The target was an XRE family transcriptional regulator from Chromobacterium.

Target sequence: MKLNTMTAQERKALAEAAGTDHVYLYQCGAGLRKPSPDLCRRIVKADPRFLLSDLRPDIWDANTSVAVSSNDECMNSEVQS

Starting antibody Fv, with VH and VL each numbered sequentially: VH: EVQLVESGGGLVQPGGSLRLSCAASGFTVDKHWIHWVRQAPGKGLEWVASIHPEEDITSYADSVKGRFTISADTSKNTAYLQMNSLRAEDTAVYYCARGPGADVPVPFAKFYMAYWGQGTLVTVSS VL: DIQMTQSPSSLSASVGDRVTITCRASQSIDSNLAWYQQKPGKAPKLLIYSASNLQSGVPSRFSGSRSGTDFTLTISSLQPEDFATYYCQQLDGHFIYTFGQGTKVEIK

This is the structural model for those sequences.
């Protein structure tokens, strides 16, 4: 699932559910900005069609339980709830 | 055929107001980025404002913030630039422009200005 | 804010010459840069988008390249119709657009 394939209405609804701004989600989907790891987690929680790796492939492997980078304070699946 | 036609330019005194129109044909204005770019006589290009009506996004150059308002009326397929508190330095040809169509393979390309109108002259002078 | 420095401000060249125009960004902008051509009394025309992609209908003698924060427009063999002013333009992440100062290309 990708932010840039959503309609404007869908992206606005996701922004509300994830506690962010629809302009910021538009910027992220356009590649102008990168969503923070925390925002990525809120997006996946709000819409489980997203994988963390869809939003930040530089941080997360295609499996959403494992970080591929140490640029963020990622945790093992045993610690994450 | 994609066309943009600007109108509403003219002579106005400092402190005055003008509204420019950008009538669009060949596409629906609400689904595209629409830009205003100006060029003072003998000078370079200066971006003024942009709107994406459906996304509800607007952006302004610092030189015009608080004085200019960009808007769109989907029912008339027209974008507008309301210019208030005009100054001599606002004298320019004003162009409206649209980004590339959906056939562009790179997502960032949609923000560049592929289609331009002919321009309308605004002169701010006593 | 990102500053764009375009050089030279003007140049004179002969038909057939290779012409190079440079824009430098004050910080990284990835490949978020376009090139425009403007002839006297006309609206600008998009030549290159995303640093190196040729816009449809633009002759192949035009090309764009990037090296770090340096962006280059090249005309491989100047033609009489290429007599114009050229602008680079960038977009930042907050939808602020900045044009370079322009480069006027004159035929000798």
């Amino acid at each position: 699932m990708k932010l840039n394939t959503m309609t404007a209405q869908e992206r606005k609804a996701l922004a509300e559910a994830a506690g962010t701004d629809h302009v910021y989600l538009y910027q992220c989907g356009a590649g102008l900005r990168k969503p923070s790891p925390d925002l990525c987690r809120r997006i996946v929680k709000a819409d489980p069609r997203f994988l963390l790796s869809d939003l930040r492939p530089d941080i997360w492997d295609a499996n959403t339980s494992v970080a591929v980078s140490s640029n963020d304070e990622c945790m093992n699946s045993e610690v994450q709830s | 055929e994609v066309q943009l036609v600007e109108s509403g330019g003219g002579l106005v005194q400092p402190g005055g107001s003008l509204r420019l129109s950008c009538a669009a044909s060949g596409f629906t204005v609400d689904k595209h980025w629409i830009h205003w770019v100006r060029q003072a006589p003998g000078k370079g290009l200066e971006w003024v404002a942009s709107i994406h009506p459906e996304e509800d996004i607007t952006s302004y150059a610092d030189s015009v913030k608080g004085r200019f308002t960009i808007s769109a009326d989907t029912s008339k397929n027209t974008a507008y630039l309301q210019m208030n508190s005009l100054r001599a330095e606002d004298t320019a040809v004003y162009y409206c422009a649209r980004g590339p169509g959906a056939d562009v393979p790179v997502p960032f390309a949609k923000f560049y200005m592929a289609y331009w109108g002919q321009g309308t002259l605004v002169t701010v002078s006593s | 804010d990102i500053q764009m420095t375009q050089s030279p401000s003007s140049l004179s060249a002969s038909v057939g010459d290779r012409v190079t125009i440079t824009c430098r960004a004050s910080q990284s902008i990835d490949s978020n840069l376009a090139w425009y051509q403007q002839k006297p009394g006309k609206a600008p025309k998009l030549l290159i988008y995303s640093a190196s992609n040729l816009q449809s209908g633009v002759p192949s003698r035009f090309s764009g390249s990037r090296s770090g924060t340096d962006f280059t427009l090249t005309i491989s063999s100047l033609q009489p119709e290429d007599f114009a002013t050229y602008y680079c333009q960038q977009l930042d992440g907050h939808f602020i657009y900045t044009f370079g100062q322009g480069t006027k290309v004159e035929i000798k």

All the structures and changes in binding described here were computed, with nothing measured experimentally.

## Round 1: VH K110R

VH Lys110, in CDR-H3, only grazed target Tyr26. Replacing it with arginine left the modelled interaction about as strong, and the starting design remained the reference, the running best on which each variant was built. Arg110 found no steady partner, and VH Phe108 lost its packing against target Ala30 and Gly31. Exchanging positive side chains this peripheral probably mattered little.

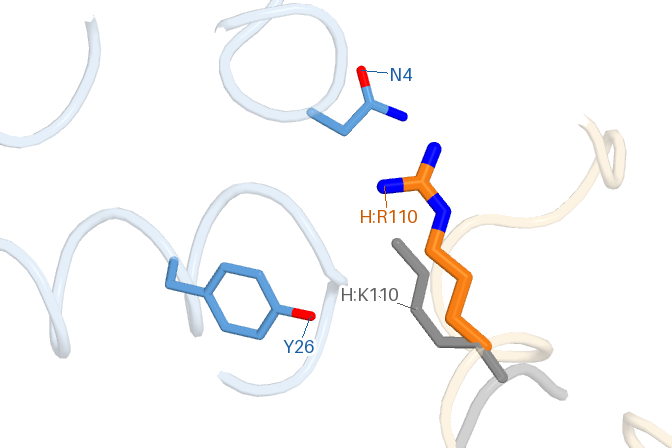
VH K110R near target Asn4 and Tyr26, with the old side chain in gray, the new one in orange and target residues in blue. Only one of the repeated predictions is pictured each time, with dashes for its possible hydrogen bonds; only those that persist from model to model count as bonds in the text.

## Round 2: VH F111L

Leucine replaced VH Phe111, a CDR-H3 residue lying against target Tyr26, Ala30 and Leu32. The variant scored level with the reference and was not kept. The smaller side chain reached only Leu32, while VH Glu54 gained contact with target Ala8 and VH Phe108 lost target Gly31. The aromatic ring seemed dispensable, at least with another hydrophobic group in its place.

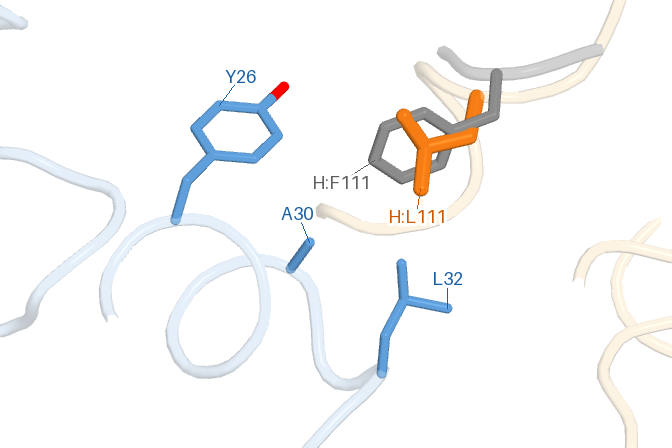
VH F111L beside target Tyr26, Ala30 and Leu32.

## Round 3: VH H52V/I57L

Both substitutions fell in CDR-H2, where His52 brushed target Tyr26 and Ile57 packed against target Val23 and Tyr26. The pair scored far below the reference and was discarded. No reliable bound structure emerged, so the new contacts were unknown. Losing the histidine ring or moving the branch point at position 57 could have spoiled the fit around Tyr26, but the effects could not be separated.

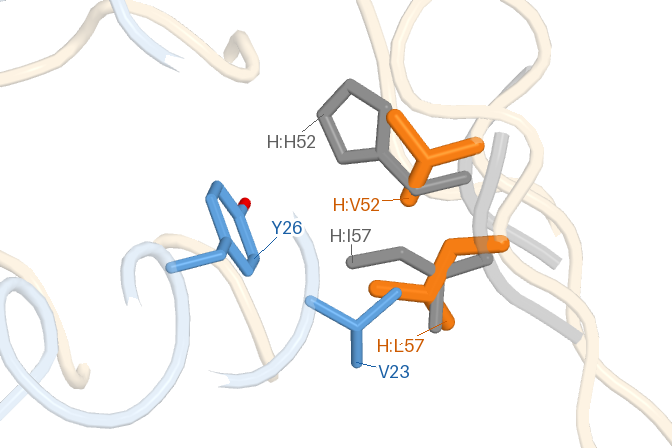
VH H52V/I57L with target Val23 and Tyr26.

## Round 4: VH F108Y/F111L

In CDR-H3, Phe108 covered target Ala30, Gly31 and Leu32, and Phe111 met target Tyr26, Ala30 and Leu32. Changing them to tyrosine and leucine made no appreciable difference in silico, so the reference stood.

Tyr108 preserved the packing and added a hydrogen bond to the Gly31 backbone. Leu111 again held only Leu32, and VH Glu54 picked up target Ala8. The new bond may have merely repaid the cost of taking a hydroxyl out of water.

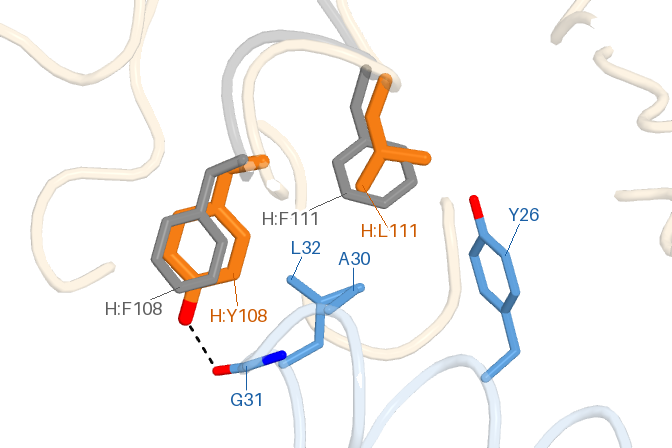
VH F108Y/F111L alongside target Tyr26, Ala30, Gly31 and Leu32.

## Round 5: VL D92V/H94Q

These CDR-L3 positions sat at the margin, Asp92 skimming target Leu32 and His94 skimming target Gln27 and Arg33. With valine and glutamine there, predicted binding was essentially unchanged, and neither was retained. Val92 made no lasting contact and Gln94 only brushed Gln27, which may explain the indifference. Elsewhere, VH Glu54 met target Ala8 and VH Asp56 formed a salt bridge with target Lys12, without net benefit.

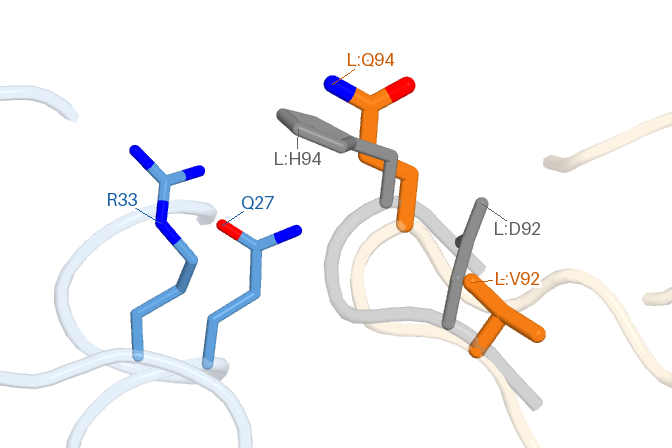
VL D92V/H94Q with target Gln27 and Arg33.

## Round 6: VH F108W and VL N32R

Tryptophan replaced VH Phe108, which rested on target Ala30, Gly31 and Leu32, and arginine replaced VL Asn32, a CDR-L1 residue just within reach of that leucine. The modelled interaction got stronger, and this variant became the reference.

The contacts did not explain the gain. Trp108 touched the same stretch only lightly, and Arg32 still just grazed Leu32. Neither substitution was tested alone, so the credit belonged to the pair.

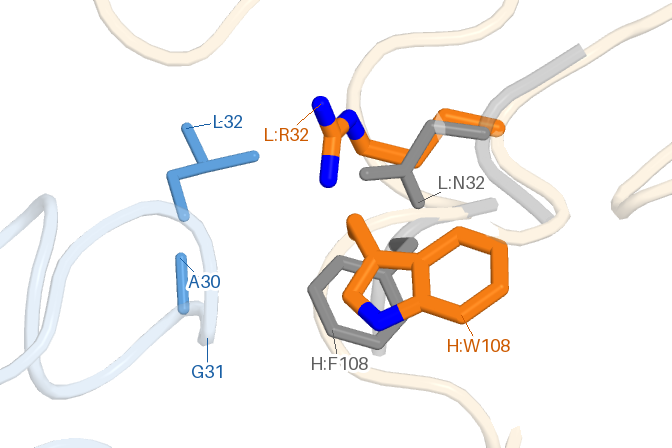
VH F108W and VL N32R near target Ala30, Gly31 and Leu32.

## Round 7: VL F95W

VL Phe95, in CDR-L3, nestled against target Tyr26, Gln27 and Leu32. Its tryptophan variant underperformed in silico and was dropped. Trp95 kept those partners, and target Arg33 even gained hydrogen bonds with VL His94 and the VL Gly93 backbone. The bulkier ring may have fitted less comfortably, although the contacts themselves showed no cause for the decline.

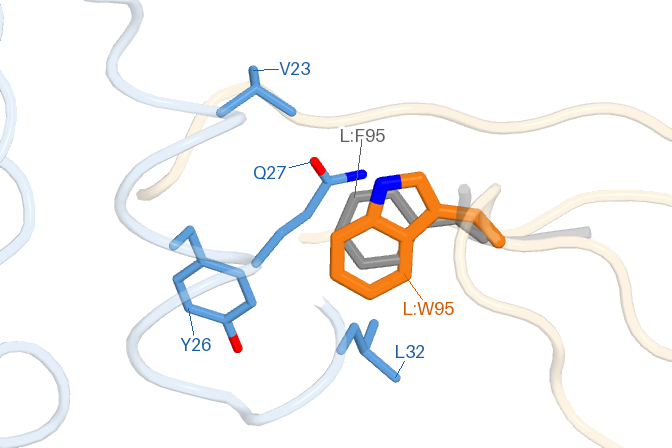
VL F95W among target Val23, Tyr26, Gln27 and Leu32.

## Round 8: VH D56K and VL D92N

VH Asp56, in CDR-H2, lay loosely beside target Lys12, His22 and Val23, and VL Asp92 beside target Leu32. Substituting lysine and asparagine weakened the modelled interaction, leaving the reference in place.

Lys56 had no stable partner, Asn92 remained marginal, and VL Phe95 added contact with target Val23. Putting a positive charge near Lys12 plausibly caused repulsion, though removing either acid could have hurt at a site this basic.

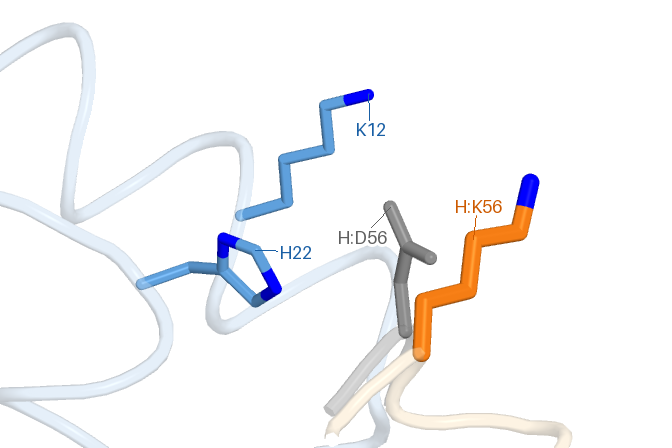
VH D56K near target Lys12 and His22.

## Round 9: VH W33L/E55D

Trp33, in CDR-H1, both packed against target Tyr26 and hydrogen-bonded to it. Glu55, in CDR-H2, lay against target Ala8 and Tyr26, with a salt bridge to target Arg11 and a backbone hydrogen bond to target His22. Shrinking them to leucine and aspartate made the modelled interaction much weaker, and the variant was set aside.

Asp55 preserved the glutamate's contacts, whereas Leu33 scarcely reached Tyr26, against which VH His52 now packed. That suggested the missing indole, with its broad face and hydrogen bond donor, as a cause, but a cost from the shorter acid could not be excluded.

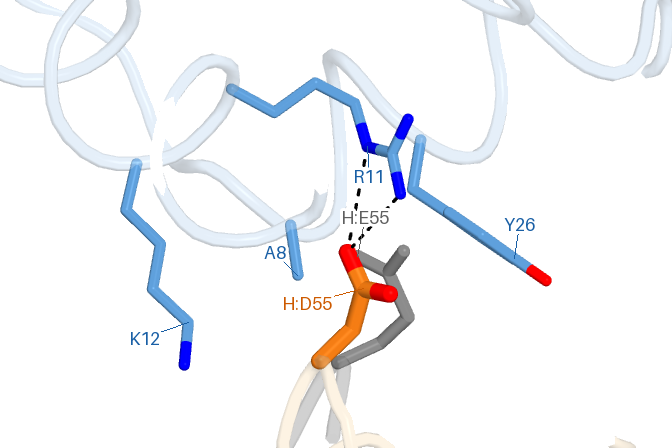
VH E55D with target Ala8, Arg11, Lys12 and Tyr26.

## Round 10: VH H52D

VH His52, with its glancing contact to target Tyr26, was changed alone to aspartate. The result scored far below the reference and was not carried forward. Asp52 did form a hydrogen bond to Tyr26, but partly burying a charge close to the acidic VH residues 54 to 56 may have cost much more. Since round 3 also removed this histidine, its ring may have helped support the loop.

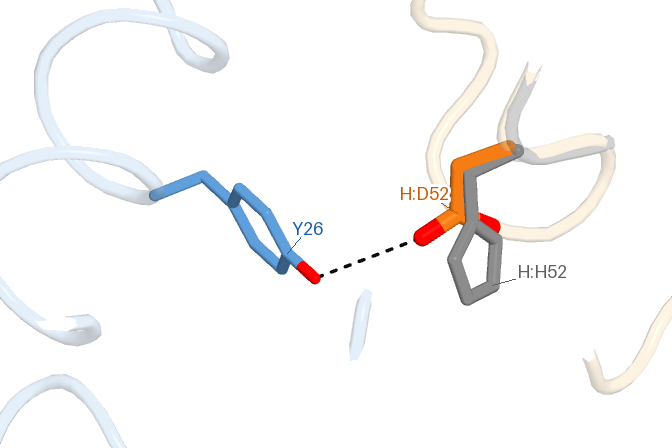
VH H52D beside target Tyr26, with the old binder laid onto the new pose.

## Round 11: VH D56T and VL R32Y/F95W

Before these substitutions, VH Asp56 lightly touched target Lys12, His22 and Val23, VL Arg32 grazed target Leu32, and VL Phe95 sat against target Tyr26, Gln27 and Leu32. The combination underperformed heavily in silico and was discarded.

Yet contacts were gained. Thr56 hydrogen-bonded to Lys12 and, through backbone, to His22. Tyr32 packed against Leu32 and bonded to the target Gly31 backbone, Trp95 added target Val23, and the VL Gly93 backbone bonded to target Arg33. None of this explained the loss, though Trp95 had already been unfavorable alone, and replacing Arg32 may have undone part of round 6.

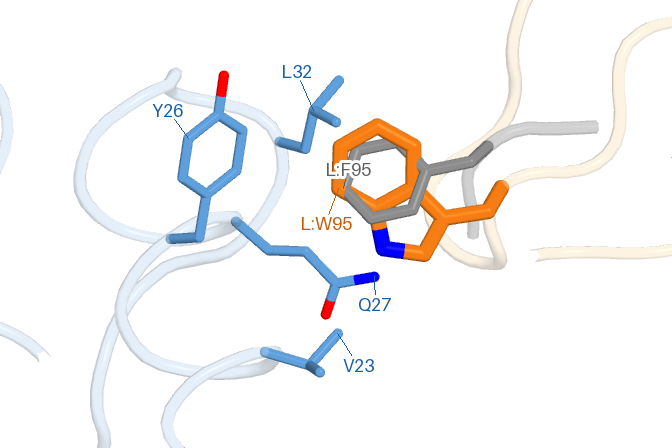
VL F95W with target Val23, Tyr26, Gln27 and Leu32.

## Round 12: VH W33V/E55W/F111L

This round changed Trp33, the hydrogen bond partner of target Tyr26, together with Glu55, the salt bridge partner of target Arg11, and Phe111, which bordered target Tyr26, Ala30 and Leu32. Predicted binding fell sharply, and the reference was unchanged.

The variant could not be placed on the target with confidence. As F111L had been tolerated earlier, the likelier causes were stripping the indole from beside Tyr26, putting a bulky neutral ring where Arg11 had met an acid, or both.

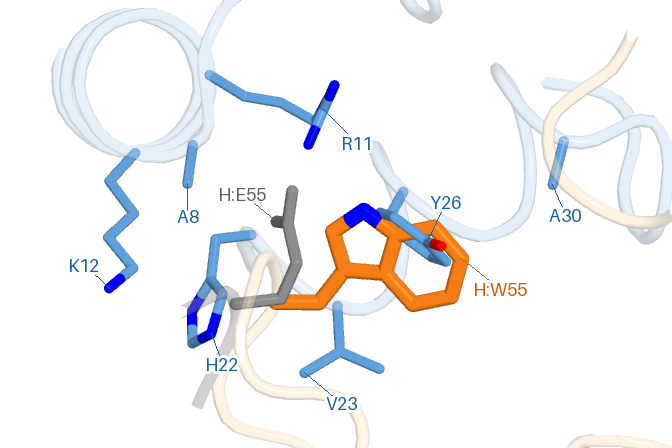
VH E55W, with the variant laid onto the earlier design's pose, amid target Ala8, Arg11, Lys12, His22, Val23, Tyr26 and Ala30.

## Round 13: VH P107T

VH Pro107, in CDR-H3, leaned on target Ala30. Threonine at this position outperformed the reference in silico and was carried forward.

Thr107 itself hardly touched Ala30, but its neighbors engaged target Asn4. VH Pro105 and Val106 both packed against it, and Val106 made a backbone-to-backbone hydrogen bond with it. Proline restricts backbone angles, so removing it probably let the loop settle against this part of the target.

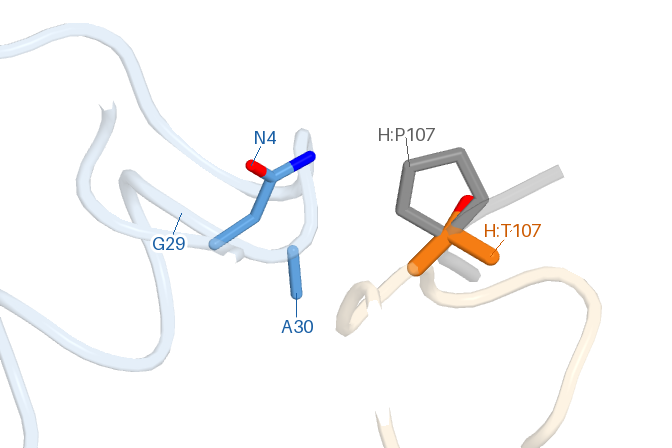
VH P107T near target Asn4, Gly29 and Ala30.

## Round 14: VL F95L

In the new reference, VL Phe95 contacted target Val23, Tyr26, Gln27 and Leu32. A leucine there scored about the same and was not adopted. Leu95 held only Gln27 and Leu32, and VL Gly93 lost its backbone hydrogen bond to Gln27. Meanwhile VL His94 packed against target Arg33 and VH Asp56 gained a backbone hydrogen bond to target His22, perhaps offsetting those losses.

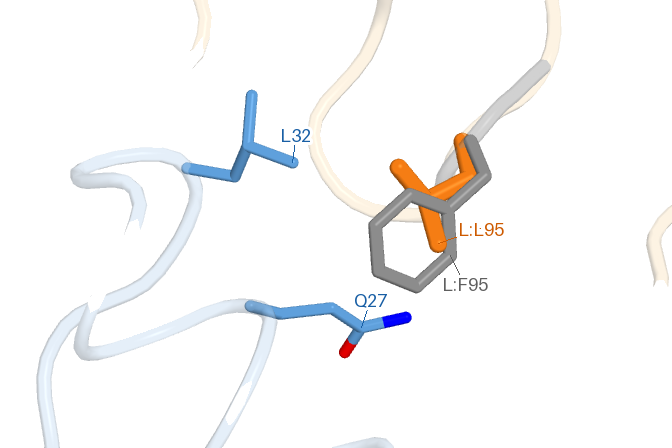
VL F95L beside target Gln27 and Leu32, with the old binder laid onto the new pose.

## Round 15: VH Y112F and VL H94Y/F95I

VH Tyr112, in CDR-H3, had no persistent target contact. VL His94 brushed target Gln27 and Arg33, and VL Phe95 spanned target Val23, Tyr26, Gln27 and Leu32. Changing all three strengthened the modelled interaction and gave a new reference.

Tyr94 packed against Arg33, a pairing that suits an aromatic face and a flat cation. Ile95 gave up Val23 but kept the rest, including the Tyr26 contact that leucine had lost, and Phe112 stayed out of the interface. The backbone hydrogen bonds of VH Asp56 and VL Gly93 changed as in round 14. A better CDR-L3 fit was a reasonable inference, but no substitution was isolated.

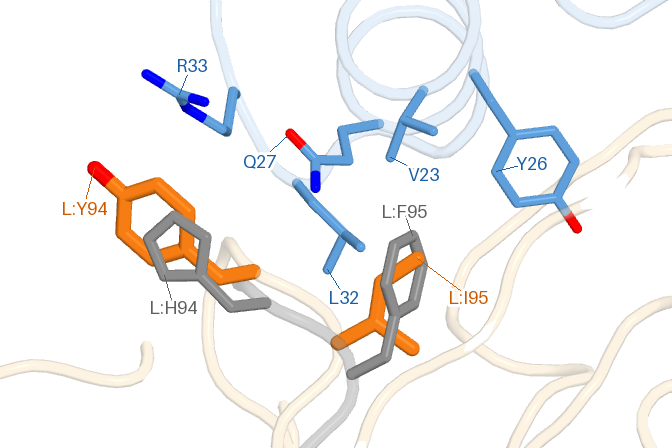
VL H94Y/F95I with target Val23, Tyr26, Gln27, Leu32 and Arg33.

## Round 16: VH K110R and VL I95L

Arginine replaced VH Lys110, which now had no regular target partner, and leucine replaced VL Ile95, which touched target Tyr26, Gln27 and Leu32. This variant scored below the reference and was not kept.

Arg110 remained unengaged, and Leu95 again missed Tyr26. VH Val104 also lost target Thr5, while VH Phe111 gained target Leu32. Because K110R had been neutral in round 1, a poorer fit of leucine than isoleucine seemed likely, although arginine might have behaved differently in the altered CDR-H3.

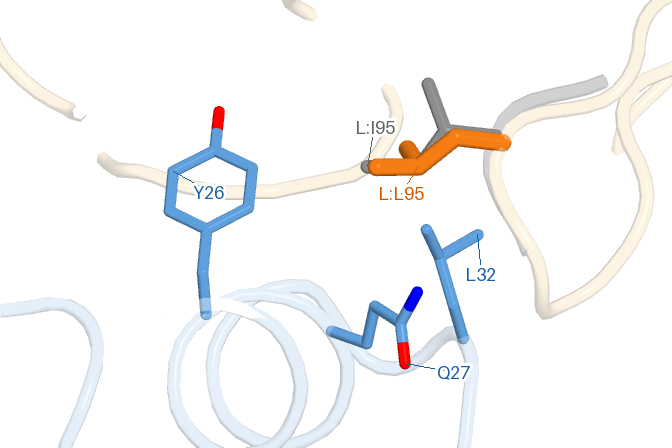
VL I95L near target Tyr26, Gln27 and Leu32.

## The final design and what the target favored

The best design came from round 15 and scored far above the start in silico, with a confidently predicted interface. It carried VH P107T/F108W/Y112F and VL N32R/H94Y/F95I.

Final sequence: VH: EVQLVESGGGLVQPGGSLRLSCAASGFTVDKHWIHWVRQAPGKGLEWVASIHPEEDITSYADSVKGRFTISADTSKNTAYLQMNSLRAEDTAVYYCARGPGADVPVTWAKFFMAYWGQGTLVTVSS VL: DIQMTQSPSSLSASVGDRVTITCRASQSIDSRLAWYQQKPGKAPKLLIYSASNLQSGVPSRFSGSRSGTDFTLTISSLQPEDFATYYCQQLDGYIIYTFGQGTKVEIK

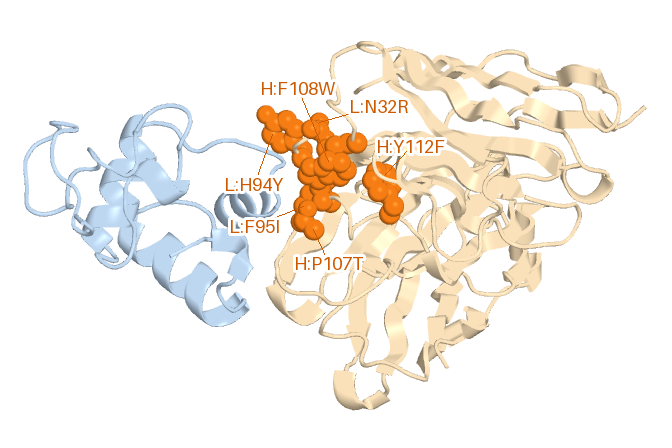
The final complex, with the target in pale blue, the binder in pale orange and side chains that differ from the start as orange spheres.

The predictions favored surrounding target Tyr26 with aromatic and aliphatic side chains: VH Trp33, Ile57, Val106 and Phe111, plus VL Ile95. They also favored an acidic CDR-H2, with VH Glu55 paired to target Arg11 and VH Glu54 and Asp56 making backbone hydrogen bonds to target Lys12 and His22.

Target Ala30 to Leu32 suited a hydrophobic cover, supplied by VH Trp108 and Phe111 and VL Leu91 and Ile95, with Trp108 ultimately bonding backbone to backbone with Ala30. The preferred design also placed an aromatic ring at VL 94 against target Arg33, and had threonine instead of proline at VH 107, with CDR-H3 reaching target Asn4 and Thr5.

The predictions disfavored tryptophan at VL 95, variants lacking VH His52, and combinations that replaced VH Trp33 and Glu55 or put lysine at VH 56. Extra hydrogen bonds were a poor guide to predicted binding, and preserving the fit around target Tyr26 appeared to matter more.